Tuning a minibinder against a bacterial amidase

The target was an N-acetylmuramoyl-L-alanine amidase from Eubacteriales, possibly a single domain of it: MQIRYIVLHGIADGETARQHAAHAASAAMGRSLHYYVDQTEVQQSVHDRFIAWHCGTRGVYYHPYCRNENSIGVALCGQMQTERRRFAPSVIHNAQALVRALMARYDIPAEHVLRHYDVTHKTCPAPFVECAACWTAIPDRTCAYPDIRTKITNHSFIRKKDKNTPKVDCFRRISI

The starting design was a 63-residue minibinder: QKYTFEEALSILRNNPEFREIPVLNEIPKGVKLRRFASDKYLVNVSEYPDGTVFIKINKAWPQ

Folding the sequences together gives this model.
Amino acid sequence: MQIRYIVLHGIADGETARQHAAHAASAAMGRSLHYYVDQTEVQQSVHDRFIAWHCGTRGVYYHPYCRNENSIGVALCGQMQTERRRFAPSVIHNAQALVRALMARYDIPAEHVLRHYDVTHKTCPAPFVECAACWTAIPDRTCAYPDIRTKITNHSFIRKKDKNTPKVDCFRRISI
Amino acid sequence: QKYTFEEALSILRNNPEFREIPVLNEIPKGVKLRRFASDKYLVNVSEYPDGTVFIKINKAWPQ
Repeated sequence: MQIRYIVLHGIADGETARQHAAHAASAAMGRSLHYYVDQTEVQQSVHDRFIAWHCGTRGVYYHPYCRNENSIGVALCGQMQTERRRFAPSVIHNAQALVRALMARYDIPAEHVLRHYDVTHKTCPAPFVECAACWTAIPDRTCAYPDIRTKITNHSFIRKKDKNTPKVDCFRRISI
Repeated sequence: QKYTFEEALSILRNNPEFREIPVLNEIPKGVKLRRFASDKYLVNVSEYPDGTVFIKINKAWPQ
């Protein structure tokens, strides 16, 4: 079994990535994601070695292959439902940096970066479902961001070899 | 509910497949949280101030 997909989610309750990561480990809710991204940081709640429960359904799957068992779950957060229907540019920037890093680490093509909507038809992340052009900015093209196909890009990320032996104890904020 | 916080910890600490690992995320105020990992599972055990205990389990990727 191999990580083949990255699935983006939106959470519009105003809580920060730090608050969500804190709650995900201890809260009653059965859902879990690997990463939470807000205006200022990325927080990991479930290490990539483990399956997170982020894109399952009791209804119909609309994607033929993507499941919890082959995907990384990433939630964009930090904004209230009543705020604008678009993610702040800083959230998008942080999400793009994380998604590019995960794509490089697991050799995931842009076509395998999905919305929760693409898997289950839940309207999630709502800004990317209601604005398809806004969605194309995350995987490999942005209105304001570099093309992700150039993996050795001007965007600096962790330069060390990190995919050989993922560590169980690595629940850390990812530098952008 | 099924287990007290201390009963759950005892079970996990006595199972040689599990290691207790640090919780590096912030912990909600008044909540106790311990984290364990094996080759197959990540387990979070929490207790809220009202005494409610949660056990969250994530399965590891198969090798």

The binder's third strand ran alongside the target's Ile51 and Trp53, and the tail beyond it reached toward the target's N-terminus. Its other strands and a loop lay against the target helix spanning Arg18 to Ser26. All structures and binding outcomes here are computational predictions, not measured results.

1. The first mutant was p.Asn44Asp, in the binder's second strand, where asparagine rested against the target's Ala25. The change was predicted to harm binding relative to the starting design, and was dropped. No reliable pose emerged, so the cause was unclear.

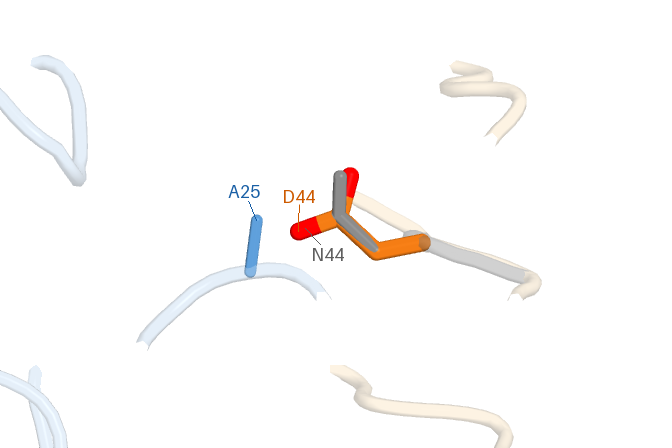
p.Asn44Asp near target Ala25, overlaid on the earlier pose, with the old side chain gray, the new one orange and target residues blue. In every panel, a dashed line is a polar contact in that particular model; the text follows the consensus of the predictions, so the two can differ.

2. On the same strand, p.Leu42Val shortened a side chain that lay against the target's Phe50. This binder was predicted to grip far more loosely than the running best, and was discarded. The model could not place it with confidence, but valine may be too short to cover the aromatic ring.

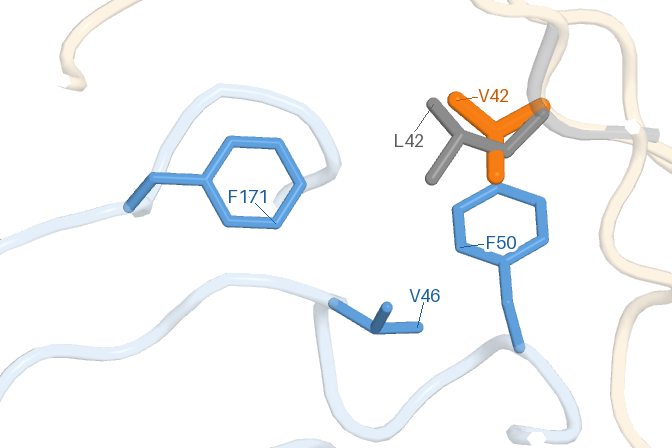
p.Leu42Val overlaid on the earlier pose, with target Val46, Phe50 and Phe171.

3. Next came p.Tyr48Gln + p.Asn58His + p.Lys59Arg. In the second strand, Tyr48 touched and hydrogen-bonded to target Ser26. In the third, Asn58 bonded to target Ser32 and the Ile51 backbone and touched Val46, while Lys59 paired backbones with Ile51. Predicted affinity increased, and this mutant became the running best. Gln48 bonded to the Ser26 backbone, His58 kept the Ser32 bond while nestling against Ser32, Val46 and Ile51, and Arg59 added Ile51 packing and a salt bridge to target Glu69. The binder's Asn44 also gained a bond to the Ala25 backbone. No single change could be given the credit.

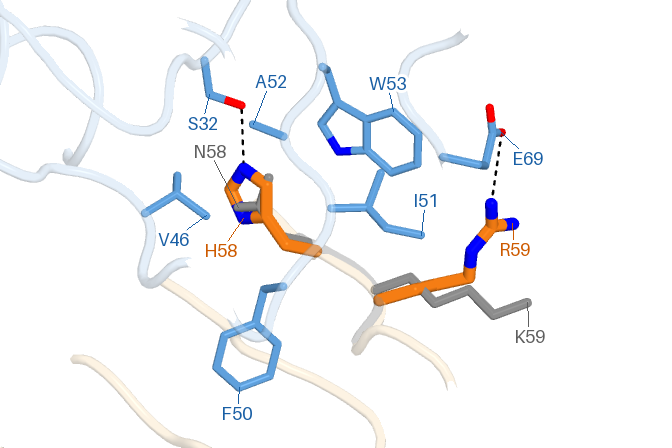
p.Asn58His + p.Lys59Arg amid target residues including Ser32, Val46, Ile51 and Glu69.

4. At the binder's C-terminus, p.Gln63Asn trimmed a residue that only grazed target Arg49. It was predicted to be neutral for binding and was not kept. Asparagine stayed just as peripheral, although the pose moved and binder Asp39 lost its bond to Arg49.

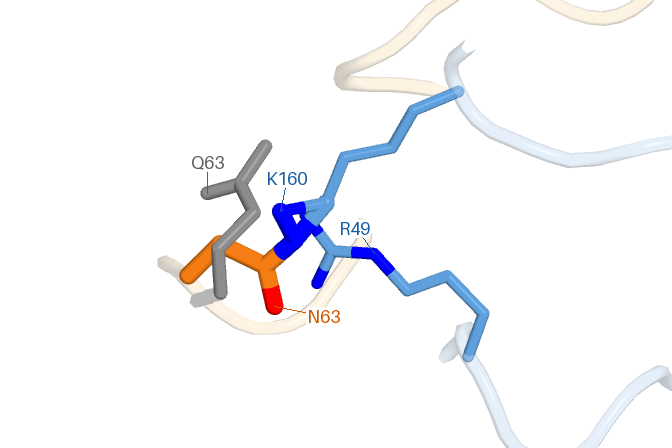
p.Gln63Asn with target Arg49 and Lys160, the old binder overlaid on the new pose.

5. In the tail, p.Trp61Arg replaced a large ring lodged among target Ile3, Arg49 to Ile51 and Glu69 to Ser71, and bonded to the Asp48 and Arg49 backbone. The binder was expected to grip far more tightly, and became the running best. Arginine kept those bonds and still leaned on Ile3 and Arg49, while adding hydrogen bonds to His34 and the backbone of Glu69 and Ser71. The pocket apparently suited a long, positively charged hydrogen-bond donor better than aromatic bulk.

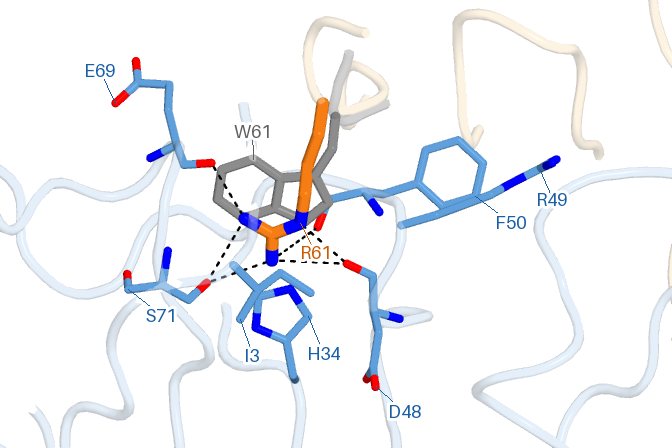
p.Trp61Arg with target residues including His34, Asp48, Glu69 and Ser71, the old binder overlaid on the new pose.

6. The change p.Asn44Asp returned, now in a binder whose Asn44 bonded to the target's Ala25 backbone. Computed affinity rose above the running best, and the change was carried forward. Aspartate simply rested against Ala25. Elsewhere, binder Asn25 met target Ala21, Pro28 met His23, and Arg35 bonded to the Ser45 backbone, though Leu33 left Ser26. The gain may have come from this resettling, and the contrast with the first mutant suggested that it depended on the intervening changes.

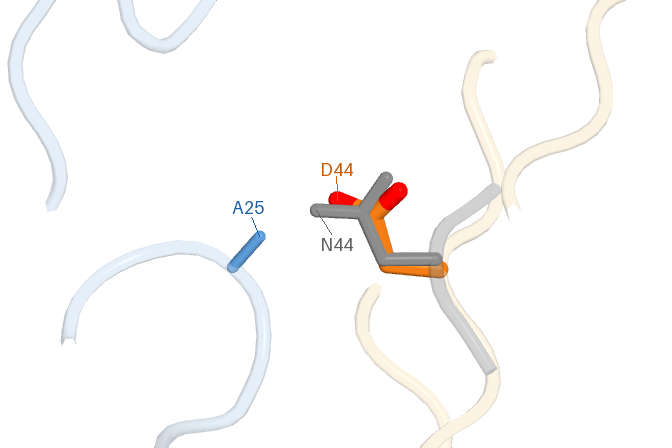
p.Asn44Asp beside target Ala25.

7. In the third strand, p.Phe54Ser removed a ring that covered target Ala27 and Ala28. The predicted effect on binding was neutral, so phenylalanine stayed. Serine hardly reached either alanine, suggesting that this hydrophobic contact contributed little.

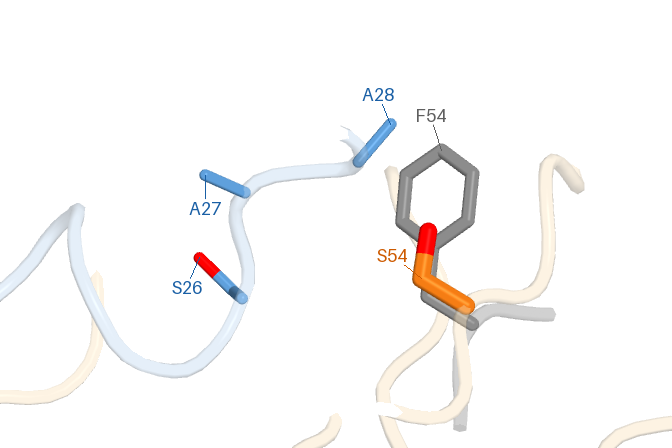
p.Phe54Ser near target Ser26, Ala27 and Ala28.

8. The change p.Arg59Pro fell on a third-strand residue that now contacted the target through its backbone bond to Ile51. The modelled grip was about as tight as before, and the running best stood. In a shifted pose, proline retained that bond and pressed against Ile51 and Trp53. Proline has no amide hydrogen, so the pairing presumably relied on its carbonyl, which any residue can supply.

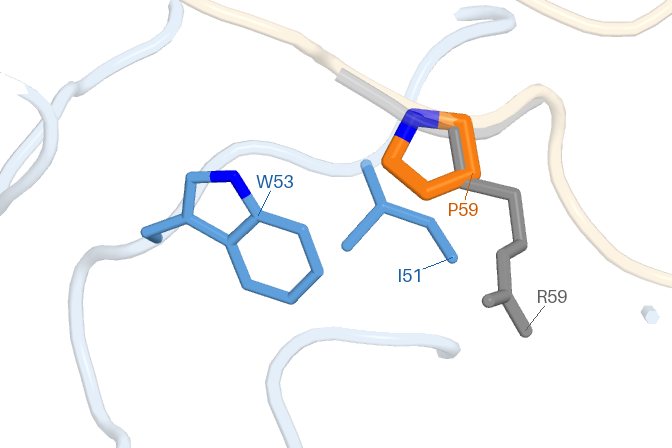
p.Arg59Pro beside target Ile51 and Trp53.

9. The terminal change p.Gln63Asn was tried again, with glutamine now brushing target Met1 and Arg49. Predicted affinity matched the running best, and the change was left out. Asparagine made the same faint contacts, as might be expected at the fringe of an interface.

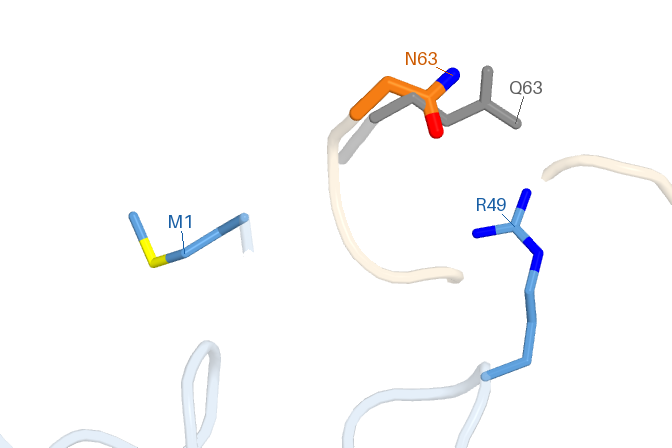
p.Gln63Asn near target Met1 and Arg49.

10. In the second strand, p.Tyr41Trp enlarged a residue that skimmed target Phe50. It was computed to be about neutral for binding and was not adopted. The bigger ring still only skimmed Phe50, so it apparently found little more surface to bury, and binder Asp44 slipped off Ala25.

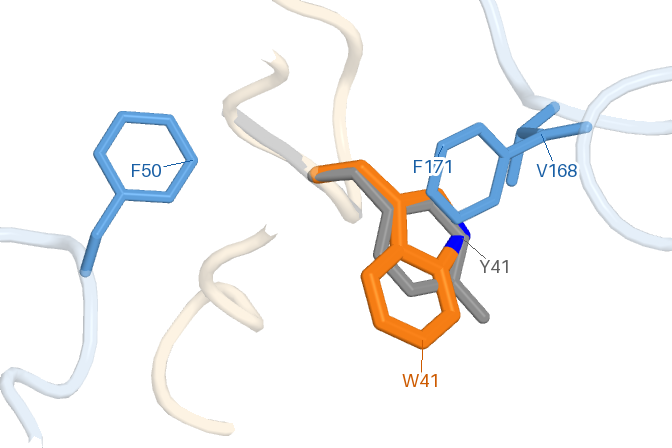
p.Tyr41Trp with target Phe50, Val168 and Phe171, the old binder overlaid on the new pose.

11. Further along that strand, p.Ser46Ala removed the hydroxyl from a residue lying against target Ser26. The binder was expected to hold on about as tightly as the running best, so serine remained. Alanine made the same contact, implying that the hydroxyl was dispensable.

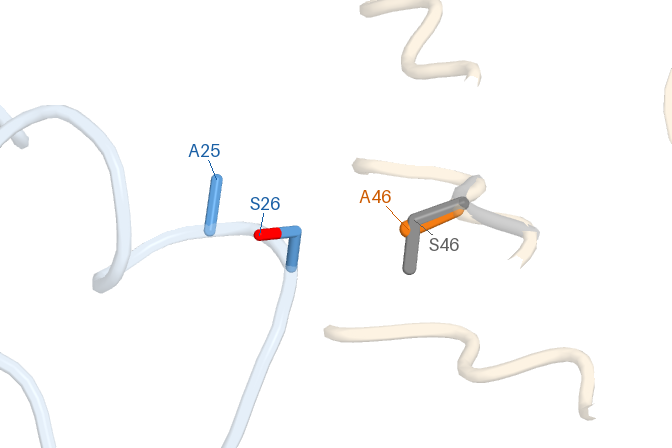
p.Ser46Ala with target Ala25 and Ser26, the old binder overlaid on the new pose.

12. The third-strand change p.His58Tyr replaced a ring that bonded to target Ser32 and touched Ser32 and Val46. Computed affinity was about level, and histidine was retained. As the pose adjusted, tyrosine lost the hydrogen bond but kept the packing and reached Trp53, while binder Arg59 settled against Ile51. The extra contact may have offset the missing bond.

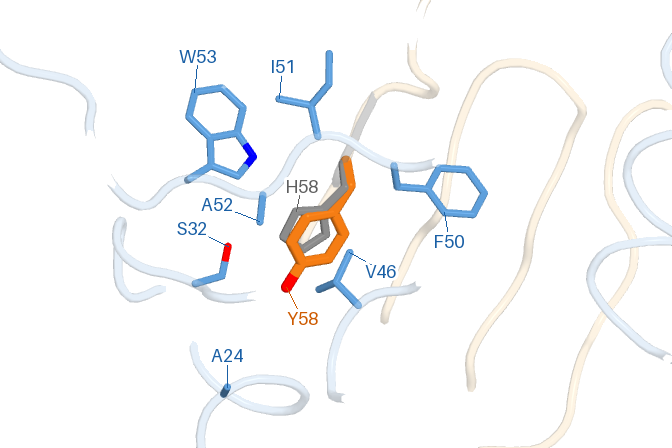
p.His58Tyr with target residues including Ser32, Val46 and Trp53, the old binder overlaid on the new pose.

13. In the tail, p.Pro62Phe altered a residue that lay against target Met1 and paired with its backbone. The change was predicted to be detrimental and was rejected. Phenylalanine preserved these interactions in a shifted pose, and binder Ser38 gained a backbone bond to Arg49, so the contacts did not explain the loss. Proline's rigidity may have helped position the neighboring Arg61.

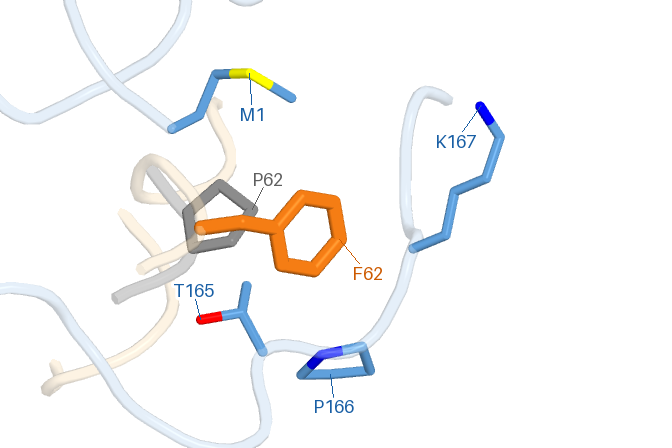
p.Pro62Phe with target Met1, Thr165, Pro166 and Lys167, the old binder overlaid on the new pose.

14. The mutant p.Tyr41Trp + p.Asp44Ile + p.Gln63Asn changed a residue resting on target Ala25 (Asp44), along with Tyr41 at the edge of Phe50 and Gln63 at the edge of Met1 and Arg49. Its predicted grip was looser, and it was set aside. The binder shifted, bringing Trp41 onto target Ile174 and Tyr3 and Ala8 onto Phe171. However, Ile44 scarcely reached Ala25, and the contacts of binder Pro28 with His23 and Arg35 with Ser45 disappeared. The other changes had each looked neutral alone, which cast suspicion on Ile44, though it was never tested by itself.

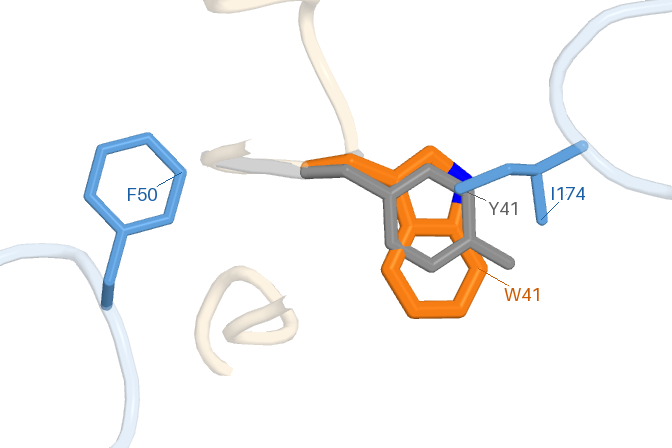
p.Tyr41Trp with target Phe50 and Ile174, the old binder overlaid on the new pose.

15. Then came p.Glu26Asn + p.Ala37Val + p.Gln48Leu. The binder's loop residue Glu26 formed a salt bridge with target Arg18, Ala37 in the first strand grazed Phe50, and Gln48 bonded to the Ser26 backbone. Modelled affinity decreased, and none of the changes was kept. Asn26 touched Arg18 without the salt bridge, Leu48 lost the Ser26 bond, and the shifted pose cost binder Asn25 its bonds to Gln43 and Gln44. New packing by Val37 on Phe50, and by binder Leu24 on Ala21 and Ser45, apparently could not repay these polar losses, though the blame could not be divided.

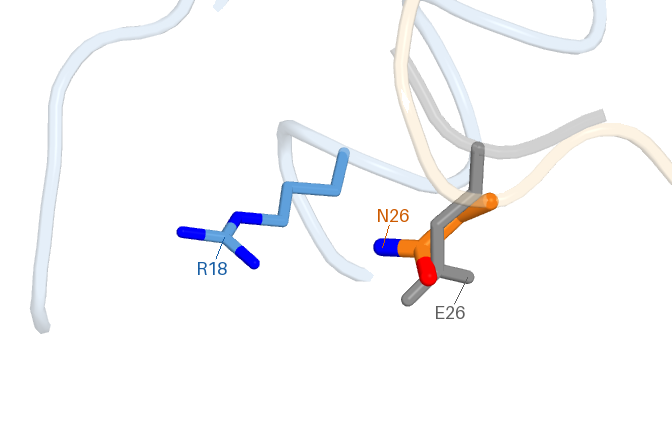
p.Glu26Asn with target Arg18, the old binder overlaid on the new pose.

16. The change p.Arg61Lys revisited the tail residue that bonded to target His34 and the backbone of Asp48, Arg49, Glu69 and Ser71. It was forecast to be neutral for binding, and arginine stayed. With the pose shifted, lysine kept the His34, Asp48 and Arg49 bonds, lost those to Glu69 and Ser71, and gained one to the Phe50 backbone. Either long, positive side chain seemed able to satisfy this pocket.

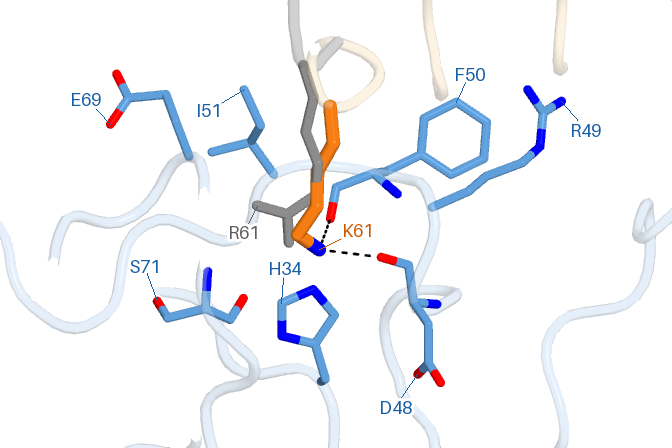
p.Arg61Lys among target residues including His34, Asp48, Phe50, Glu69 and Ser71.

17. The change p.Glu26Lys reversed the charge of the binder loop residue paired with target Arg18. The binder was predicted to hold the target more loosely, so glutamate was kept. Lysine still touched Arg18, but the salt bridge was gone, as were the contacts of binder Pro28 with His23 and Asp44 with Ala25. Like charges probably repelled, loosening the fit along the helix.

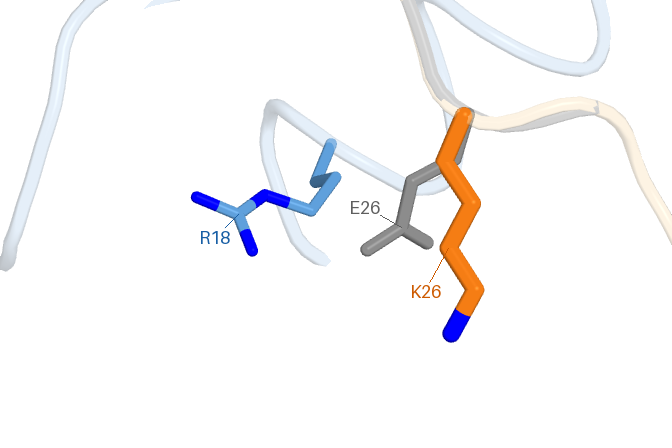
p.Glu26Lys with target Arg18, the old binder overlaid on the new pose.

The best design overall was the sixth mutant, carrying p.Asn44Asp + p.Tyr48Gln + p.Asn58His + p.Lys59Arg + p.Trp61Arg. It had a confidently modelled interface and was predicted to bind far better than the start: QKYTFEEALSILRNNPEFREIPVLNEIPKGVKLRRFASDKYLVDVSEQPDGTVFIKIHRARPQ

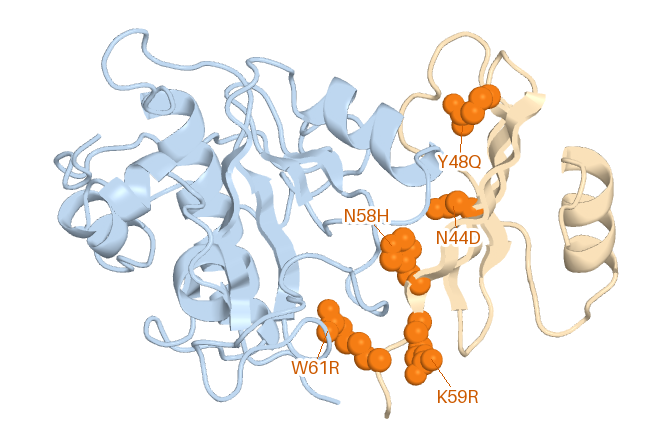
The final complex, with the target pale blue, the binder pale orange and the side chains that differ from the start as orange spheres.

For this target, the predictions favored a long, positive hydrogen-bond donor at binder position 61, arginine or lysine rather than tryptophan, reaching target His34 and the nearby backbone. They also favored leucine at 42 against target Phe50, glutamate at 26 opposite Arg18, and proline at 62 beside Met1. Aspartate was preferred at 44, but only once the other changes were in place. Glutamine at 48, bonded to the target's Ser26 backbone, looked worth keeping, though it was never tested alone.

Position 58 accepted histidine or tyrosine, and 59 kept its backbone pairing with target Ile51 even as proline. Positions 41, 46, 54 and 63 tolerated the substitutions tried. The predictions argued against valine at 42, a positive charge at 26 and phenylalanine at 62 and, more tentatively, against trading the polar residues at 44 and 48 for hydrophobic ones.